# Reshaping a minibinder against archaeal QueD

The target was an archaeal 6-carboxytetrahydropterin synthase, QueD, and the starting design was a helical minibinder of 71 residues. The model could not place this binder on the target with any confidence. All structures and outcomes here were computed, with no laboratory measurement behind them.

Target sequence: MRLCREFYFDSSHFLPNYKGKCETMHGHTYKLEIVVEGEIGNDGMVMDFHKIGDVVEKEVIDKIDHKILNDIIENPTAENIIVWVRGMLDGKLPLYSIKLWEGKGKWAELVCR

Starting binder: HRPRRLSRRERERLIELAVEFMERGITDPRAVARMFLNDPEARPIRGDFEQLAHYFNDIYETAYERYLARQ

Folding the sequences together gives this model.
């Protein structure tokens, strides 16, 4: 059985200018999807949705929301943000997958298994 | 929350603030952006990172050109 929680955060990062001069700032509202997997327990739940929320807010959202991502994640591409998120949640949630949207129609996904 | 449009006066004040940072040797775009996040005078662009990115690149580029012209 899989459970999903969705989170939003606003962050920016710097990319090299195409002409190689000064870095330029890019801002996004990101959507983060966290999927956990497990068996239905004696209480009828895999996990409390509030627990998933509390763990992800504390370990991920609170650290990156309203931040310049370059200060936290080296080369903060969508792929590298997902890898960092996995590292922050590893051992804390029974992760199945992590999906990150960098705006409409632009997403990356890591299946953790 | 919708991004608030900066007034002409607000934009000019932020450009001069960025020039002031550059005259103190703070010219790296990341460093200037950090100074904006922490400076009370930069309040108009803090708190909305889409708006920050939208205006920051214009403000920085204008300020840097102005800074160089004054050297």
């Amino acid at each position: 059985m899989r459970l999903c929680r969705e989170f939003y955060f606003d962050s920016s990062h710097f990319l090299p200018n195409y002409k190689g001069k000064c870095e330029t700032m890019h801002g996004h509202t990101y959507k983060l999807e966290i999927v956990v997997e497990g068996e239905i327990g004696n209480d009828g739940m895999v996990m409390d949705f509030h627990k998933i929320g509390d763990v992800v807010e504390k370990e991920v959202i609170d650290k990156i929301d309203h931040k310049i991502l370059n200060d936290i994640i080296e080369n903060p591409t969508a792929e590298n943000i997902i890898v960092w998120v996995r590292g922050m949640l590893d051992g804390k949630l029974p992760l199945y997958s992590i999906k990150l949207w960098e705006g409409k129609g632009k997403w990356a996904e890591l299946v953790c298994r | 929350h919708r991004p608030r449009r900066l007034s002409r006066r607000e934009r000019e004040r932020l450009i001069e603030l960025a020039v002031e940072f550059m005259e103190r040797g703070i010219t790296d775009p990341r460093a200037v952006a950090r100074m904006f996040l922490n400076d009370p005078e930069a309040r108009p662009i803090r708190g909305d990172f889409e708006q920050l990115a939208h205006y920051f690149n214009d403000i920085y580029e204008t300020a840097y050109e102005r800074y160089l012209a004054r050297q």

Each round mutated the template, meaning the best binder so far, and was judged against it.

## Round 1: A33Y and L37I

A33Y and L37I, both in the binder's helix 2, were expected to hurt. One added a large aromatic ring and the other moved a side-chain branch closer to the backbone. With no reliable pose before or after, contacts could not explain the result.

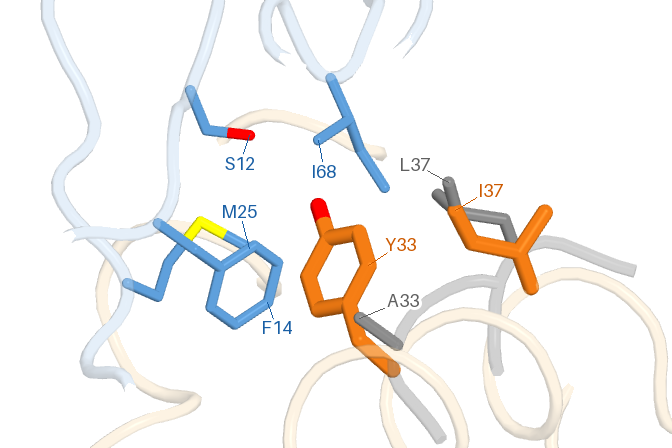
A33Y and L37I near target S12, F14, M25 and I68, with old side chains in gray, new ones in orange and target residues in blue. In every panel, a dashed line is a polar contact in that particular model; the discussion ignores those that don't recur across predictions.

## Round 2: L52V and N57T

In helix 4, L52V and N57T were predicted to destabilize the complex. Both introduced beta-branched residues, which generally suit helices poorly, but the binder's placement remained uncertain and so did the cause.

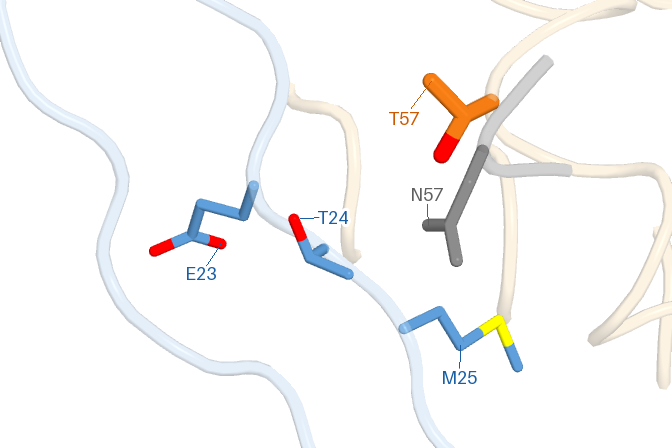
N57T beside target E23, T24 and M25.

## Round 3: R30K and F56R

Pairing R30K in helix 2 with F56R in helix 4 was expected to hurt. Position 30 stayed positive, while position 56 traded a hydrophobic ring for a charge. There was still no dependable interface to inspect.

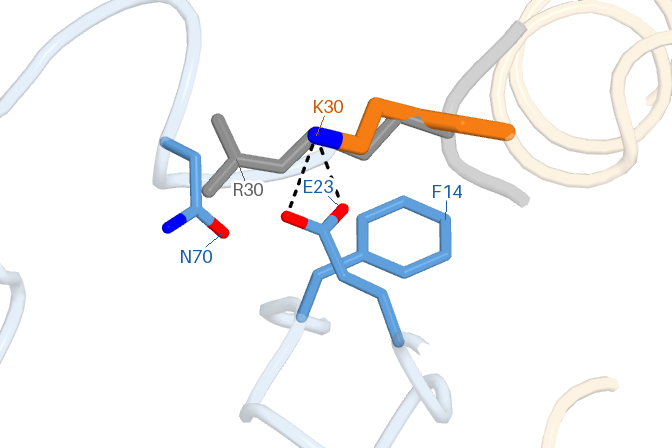
R30K with target F14, E23 and N70.

## Round 4: P29F and N57M

P29F in helix 2 and N57M in helix 4 were predicted to destabilize the complex. The added hydrophobic bulk did not settle the binder onto a site, and the starting design remained the template.

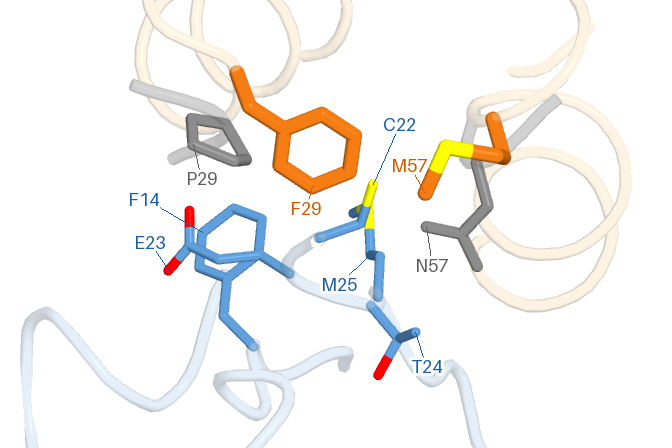
P29F and N57M near target F14, E23, T24 and M25.

## Round 5: P29I and H54N

P29I in helix 2 and H54N in helix 4 were expected to help, and both entered the template. The binder now had a credible pose, with I29 resting against target F14 and E23, while N54 made no lasting contact. Isoleucine plausibly offered the target's aromatic ring a good nonpolar partner, although neither mutation was tested alone.

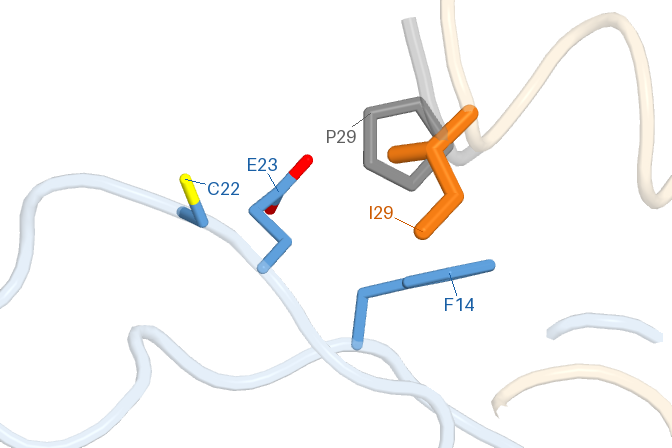
P29I alongside target F14, C22 and E23.

## Round 6: E50A and Q51M

The helix 4 mutations E50A and Q51M were predicted to stabilize the complex and were kept. E50 had only grazed target G27 and H28, whereas A50 packed against them. M51, like Q51, had no consistent target partner.

Elsewhere, L37 met target M25, F49 met target K67, and N54 hydrogen-bonded to the backbone of target G27, though A53 lost target H26. A shorter side chain at position 50 may have let the helix sit closer to that strand.

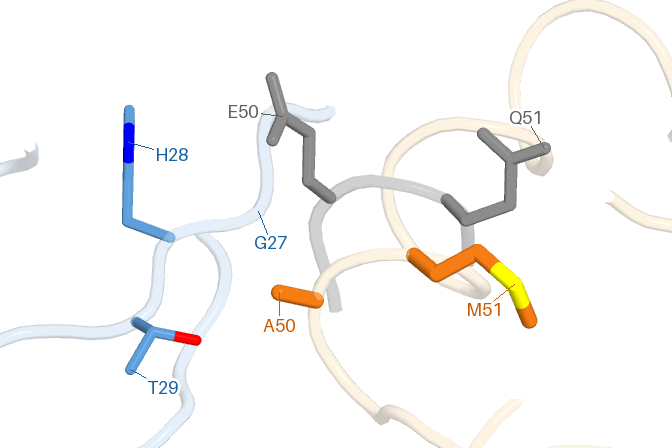
E50A and Q51M by target G27, H28 and T29.

## Round 7: A33V and R34H

A33V and R34H, neighbors in helix 2, were expected to hurt badly. A33 had touched only target F14, while V33 also reached target M25 and I68. The salt bridge from R34 to target D71 became a hydrogen bond from H34. L37 lost target M25, and A50 and N54 stopped packing against target G27. Extra bulk may have shifted the binder just as a charge pair disappeared.

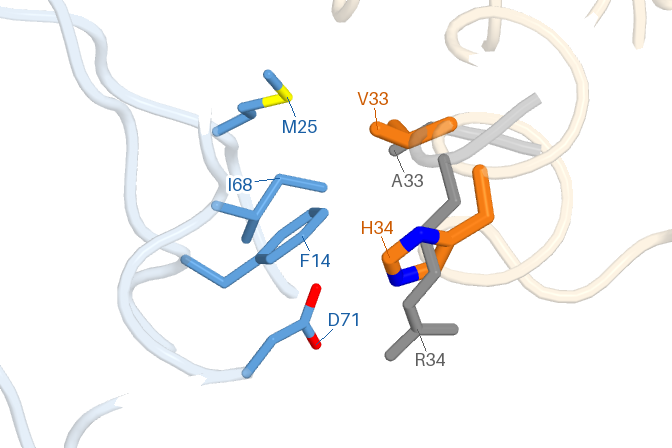
A33V and R34H among target F14, M25, I68 and D71.

## Round 8: D48S and F49I

D48S in a loop and F49I in helix 4 were predicted to destabilize the complex. Serine removed a negative charge near target D10, which should have eased repulsion. However, I49 exchanged the ring's contact with target K67 for one with target S12, and N54 let go of target G27. A33 did gain target M25, but an aromatic ring at position 49 may have mattered more.

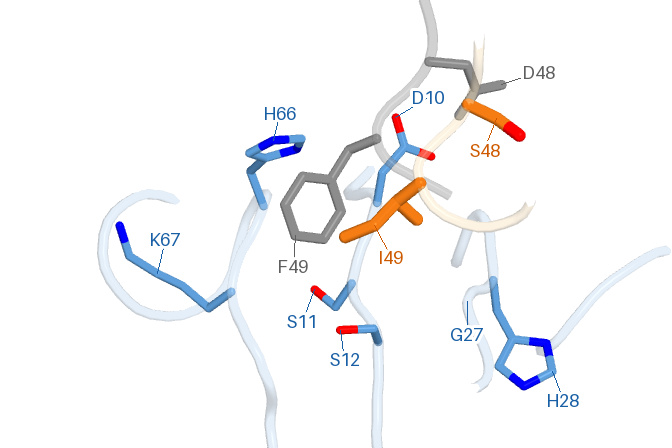
D48S and F49I near target D10, S12, H66 and K67.

## Round 9: L37F and A53R

A large destabilization was predicted for L37F in helix 2 with A53R in helix 4. L37 had lain against target M25 and I68, and A53 against the same methionine. The mutant could no longer be placed reliably, perhaps because larger side chains did not fit there.

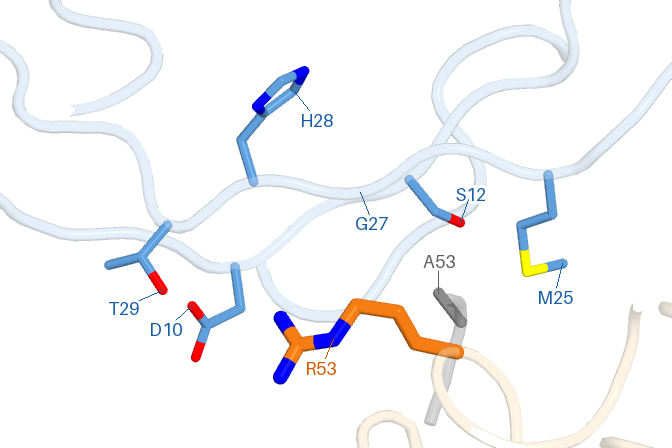
A53R with target D10, S12, M25 and G27.

## Round 10: A33Y and N54S

A33Y combined with N54S was expected to hurt considerably. Y33 spread across target S12, F14, M25 and I68, hydrogen-bonding to the serine, and R34 gained target I68. Yet S54 lost the bond to target G27, and L37, F49 and A50 each gave up a contact. As in round 7, local gains at position 33 seemed to come at the expense of the wider fit.

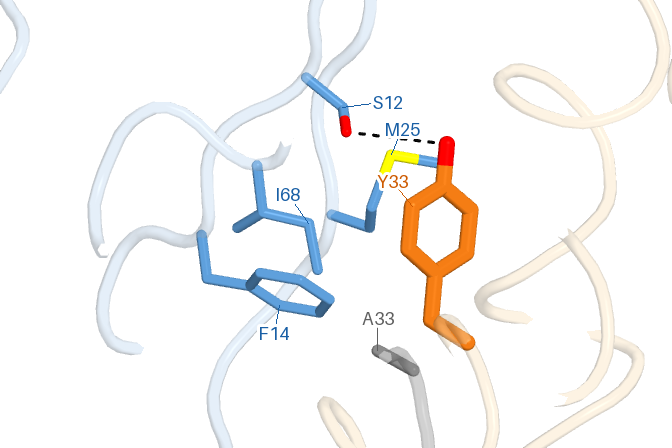
A33Y amid target S12, F14, M25 and I68.

## Round 11: M35E and F49Y

M35E in helix 2 and F49Y in helix 4 were predicted to stabilize the complex, making this the new template. Position 35 had no persistent target contact in either form. Y49 preserved the ring's packing against target D10, S11, H66 and K67, and added hydrogen bonds to target S12 and the backbone of target K67. Tyrosine's hydroxyl suited this polar patch, making it the likelier contributor.

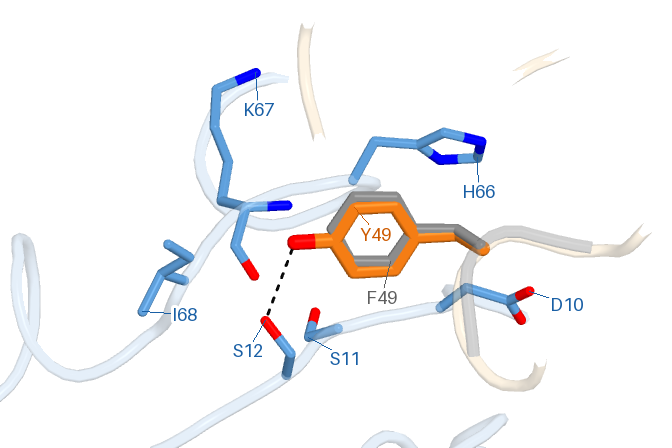
F49Y beside target D10, S11, S12, H66 and K67.

## Round 12: R30W and A33Q

Together, R30W and A33Q were expected to hurt severely. In the template, both positions leaned on target F14, and R30 formed a salt bridge with target E23. No trustworthy pose survived, possibly because of the lost charge, the added bulk or both.

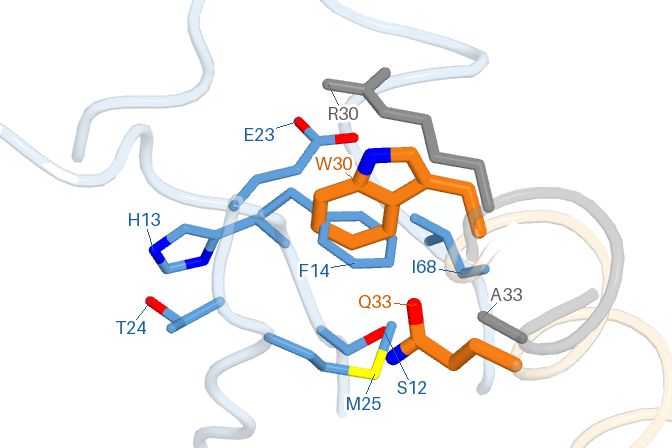
R30W and A33Q, laid onto the earlier design's pose, near target F14, E23 and M25.

## Round 13: I29W and A53L

I29W and A53L were predicted to destabilize the complex sharply. I29 had packed against target F14 and A53 against target M25, but the mutant's position was unresolved. Both replacements were hydrophobic, suggesting that size and shape also mattered on this patch.

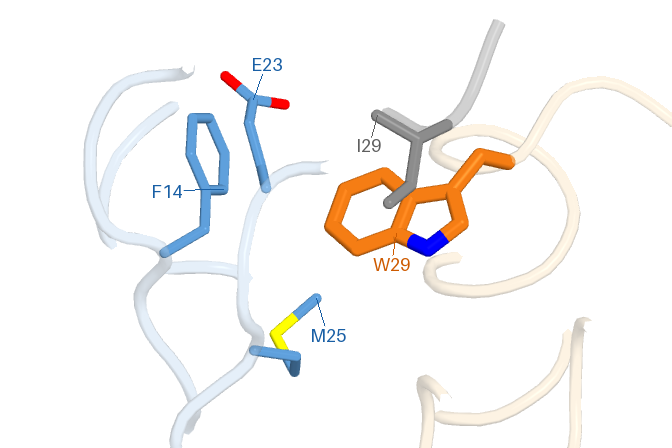
I29W next to target F14, E23 and M25.

## Round 14: A33F and Y49N

Introducing A33F and Y49N was expected to hurt greatly. The pair added a ring beside target F14 and removed the tyrosine that had bonded to target S12 and K67. Either could have been responsible, and the model found no convincing arrangement to tell them apart.

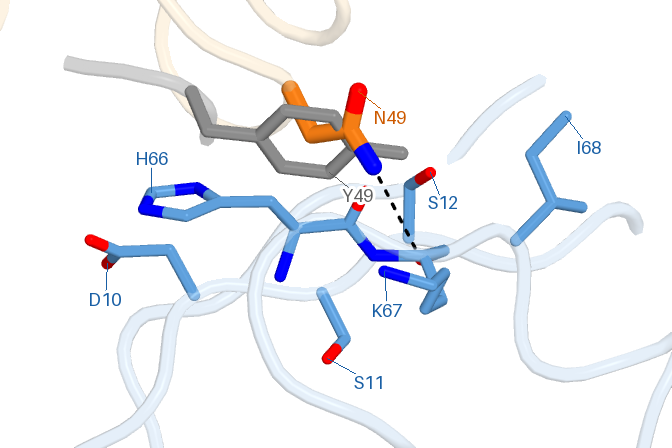
Y49N with target D10, S12, H66 and K67.

## Round 15: R30M and A33S

With R30M and A33S, the complex was predicted to be much less stable, and its pose became uncertain. Methionine could not replace the salt bridge to target E23, and serine put a polar group where alanine had met target F14. Both were plausible costs.

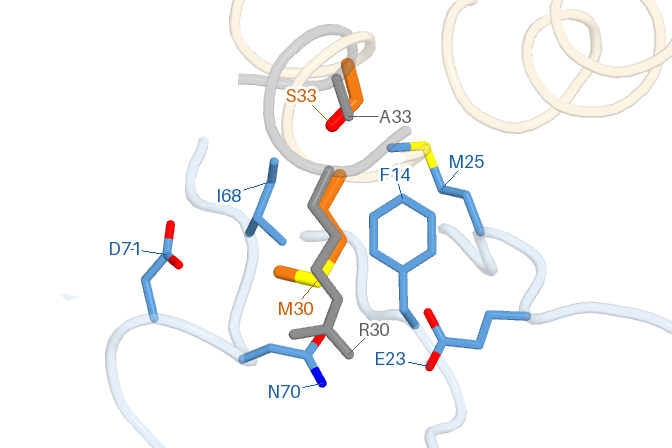
R30M and A33S near target F14, E23, M25 and N70.

## Round 16: D39S and P44R

D39S in a loop and P44R in helix 3 were expected to help, and were carried forward. Neither position engaged the target consistently before or after, so contacts did not explain the gain.

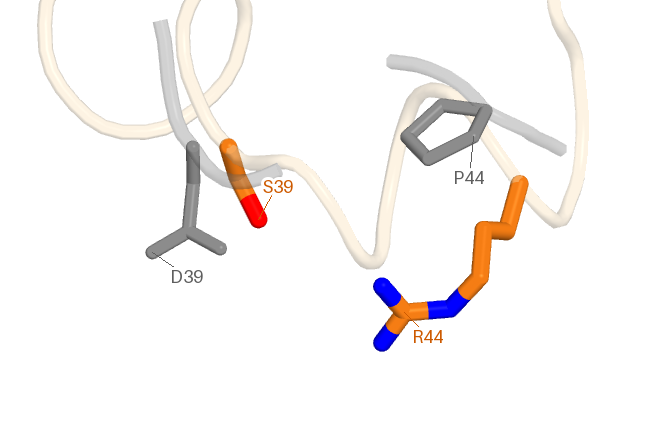
D39S and P44R, with no target residue close enough to draw.

## Round 17: L37F, N38T and A53M

L37F, N38T and A53M were predicted to destabilize the complex strongly. F37 kept target M25 but lost target I68, and T38 dropped a glancing contact with target H66. M53 reached beyond target M25 to target S11, S12, G27 and H66. It may have crowded Y49, which lost its packing on target S11 and its bond to target S12, despite gaining one to the backbone of target H66.

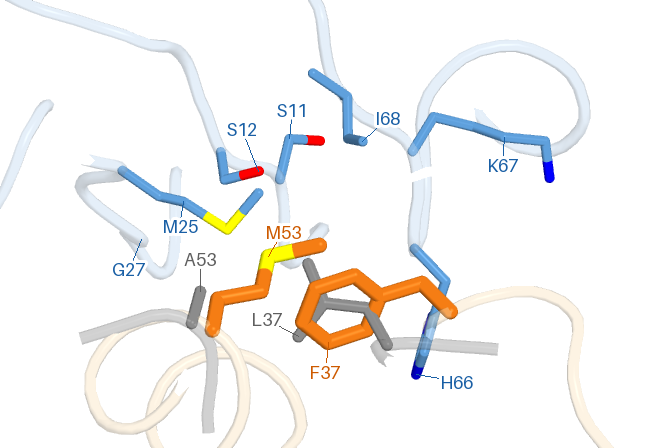
A53M and L37F among target S11, S12, M25, H66 and I68.

## Round 18: R2H, R46Q and Y64R

The loop mutations R2H and R46Q, with Y64R in helix 4, were expected to help and joined the template. None of these positions held a target contact. R30 regained packing against target E23, but the contacts gave no clear cause for the improvement.

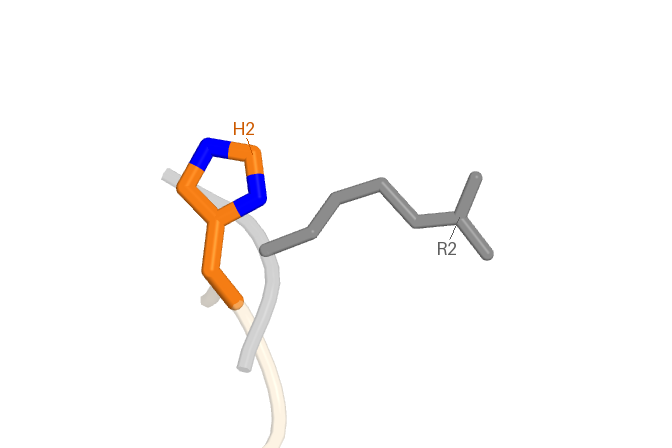
R2H, with no target residue near enough to show.

## Round 19: R43H, Y49F and N54D

R43H in helix 3, with Y49F and N54D in helix 4, was predicted to destabilize the complex. Position 43 still only brushed target H66. F49 retained the tyrosine's packing but neither hydrogen bond, while D54 kept the backbone bond to target G27 and lost the packing there. This agreed with a useful role for the hydroxyl, without isolating it.

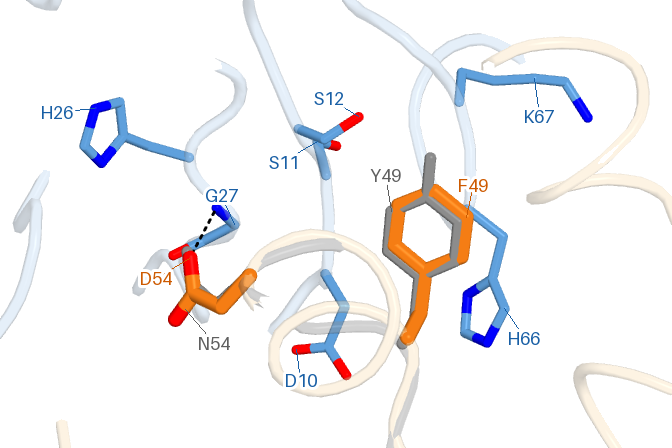
Y49F and N54D near target S12, G27, H66 and K67.

## What this target wants from a binder

The best design came from round 18 and was predicted to form a far more stable complex than the start. It carried R2H, P29I, M35E, D39S, P44R, R46Q, F49Y, E50A, Q51M, H54N and Y64R.

Final binder: HHPRRLSRRERERLIELAVEFMERGITDIRAVAREFLNSPEARRIQGDYAMLANYFNDIYETARERYLARQ

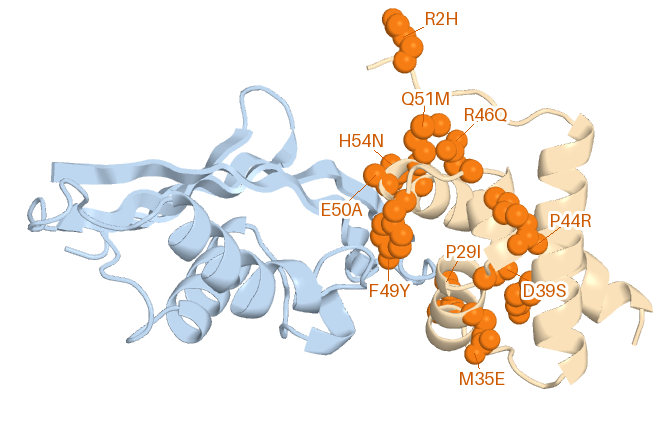
The whole final complex, with the target in pale blue, the binder in pale orange and side chains that differ from the start as orange spheres.

The predictions favored an interface carried by helices 2 and 4. At its center, binder I29, A33, L37, A53 and F56 covered the hydrophobic patch of target F14, M25 and I68. Around it, arginines at positions 30 and 34 paired with target E23 and D71, and asparagines at 54 and 57 bonded to the backbone of target G27 and M25. The preferred residue at 49 was tyrosine, combining ring packing with hydrogen bonds, and at 50 it was a small alanine against target G27 and H28.

The predictions argued against enlarging binder A33 or A53, replacing either interface arginine, or removing the ring at 49, although each was only tested alongside other mutations. They favored small side chains at the closest points of approach, where larger ones that touched more of the target came with losses elsewhere in the interface.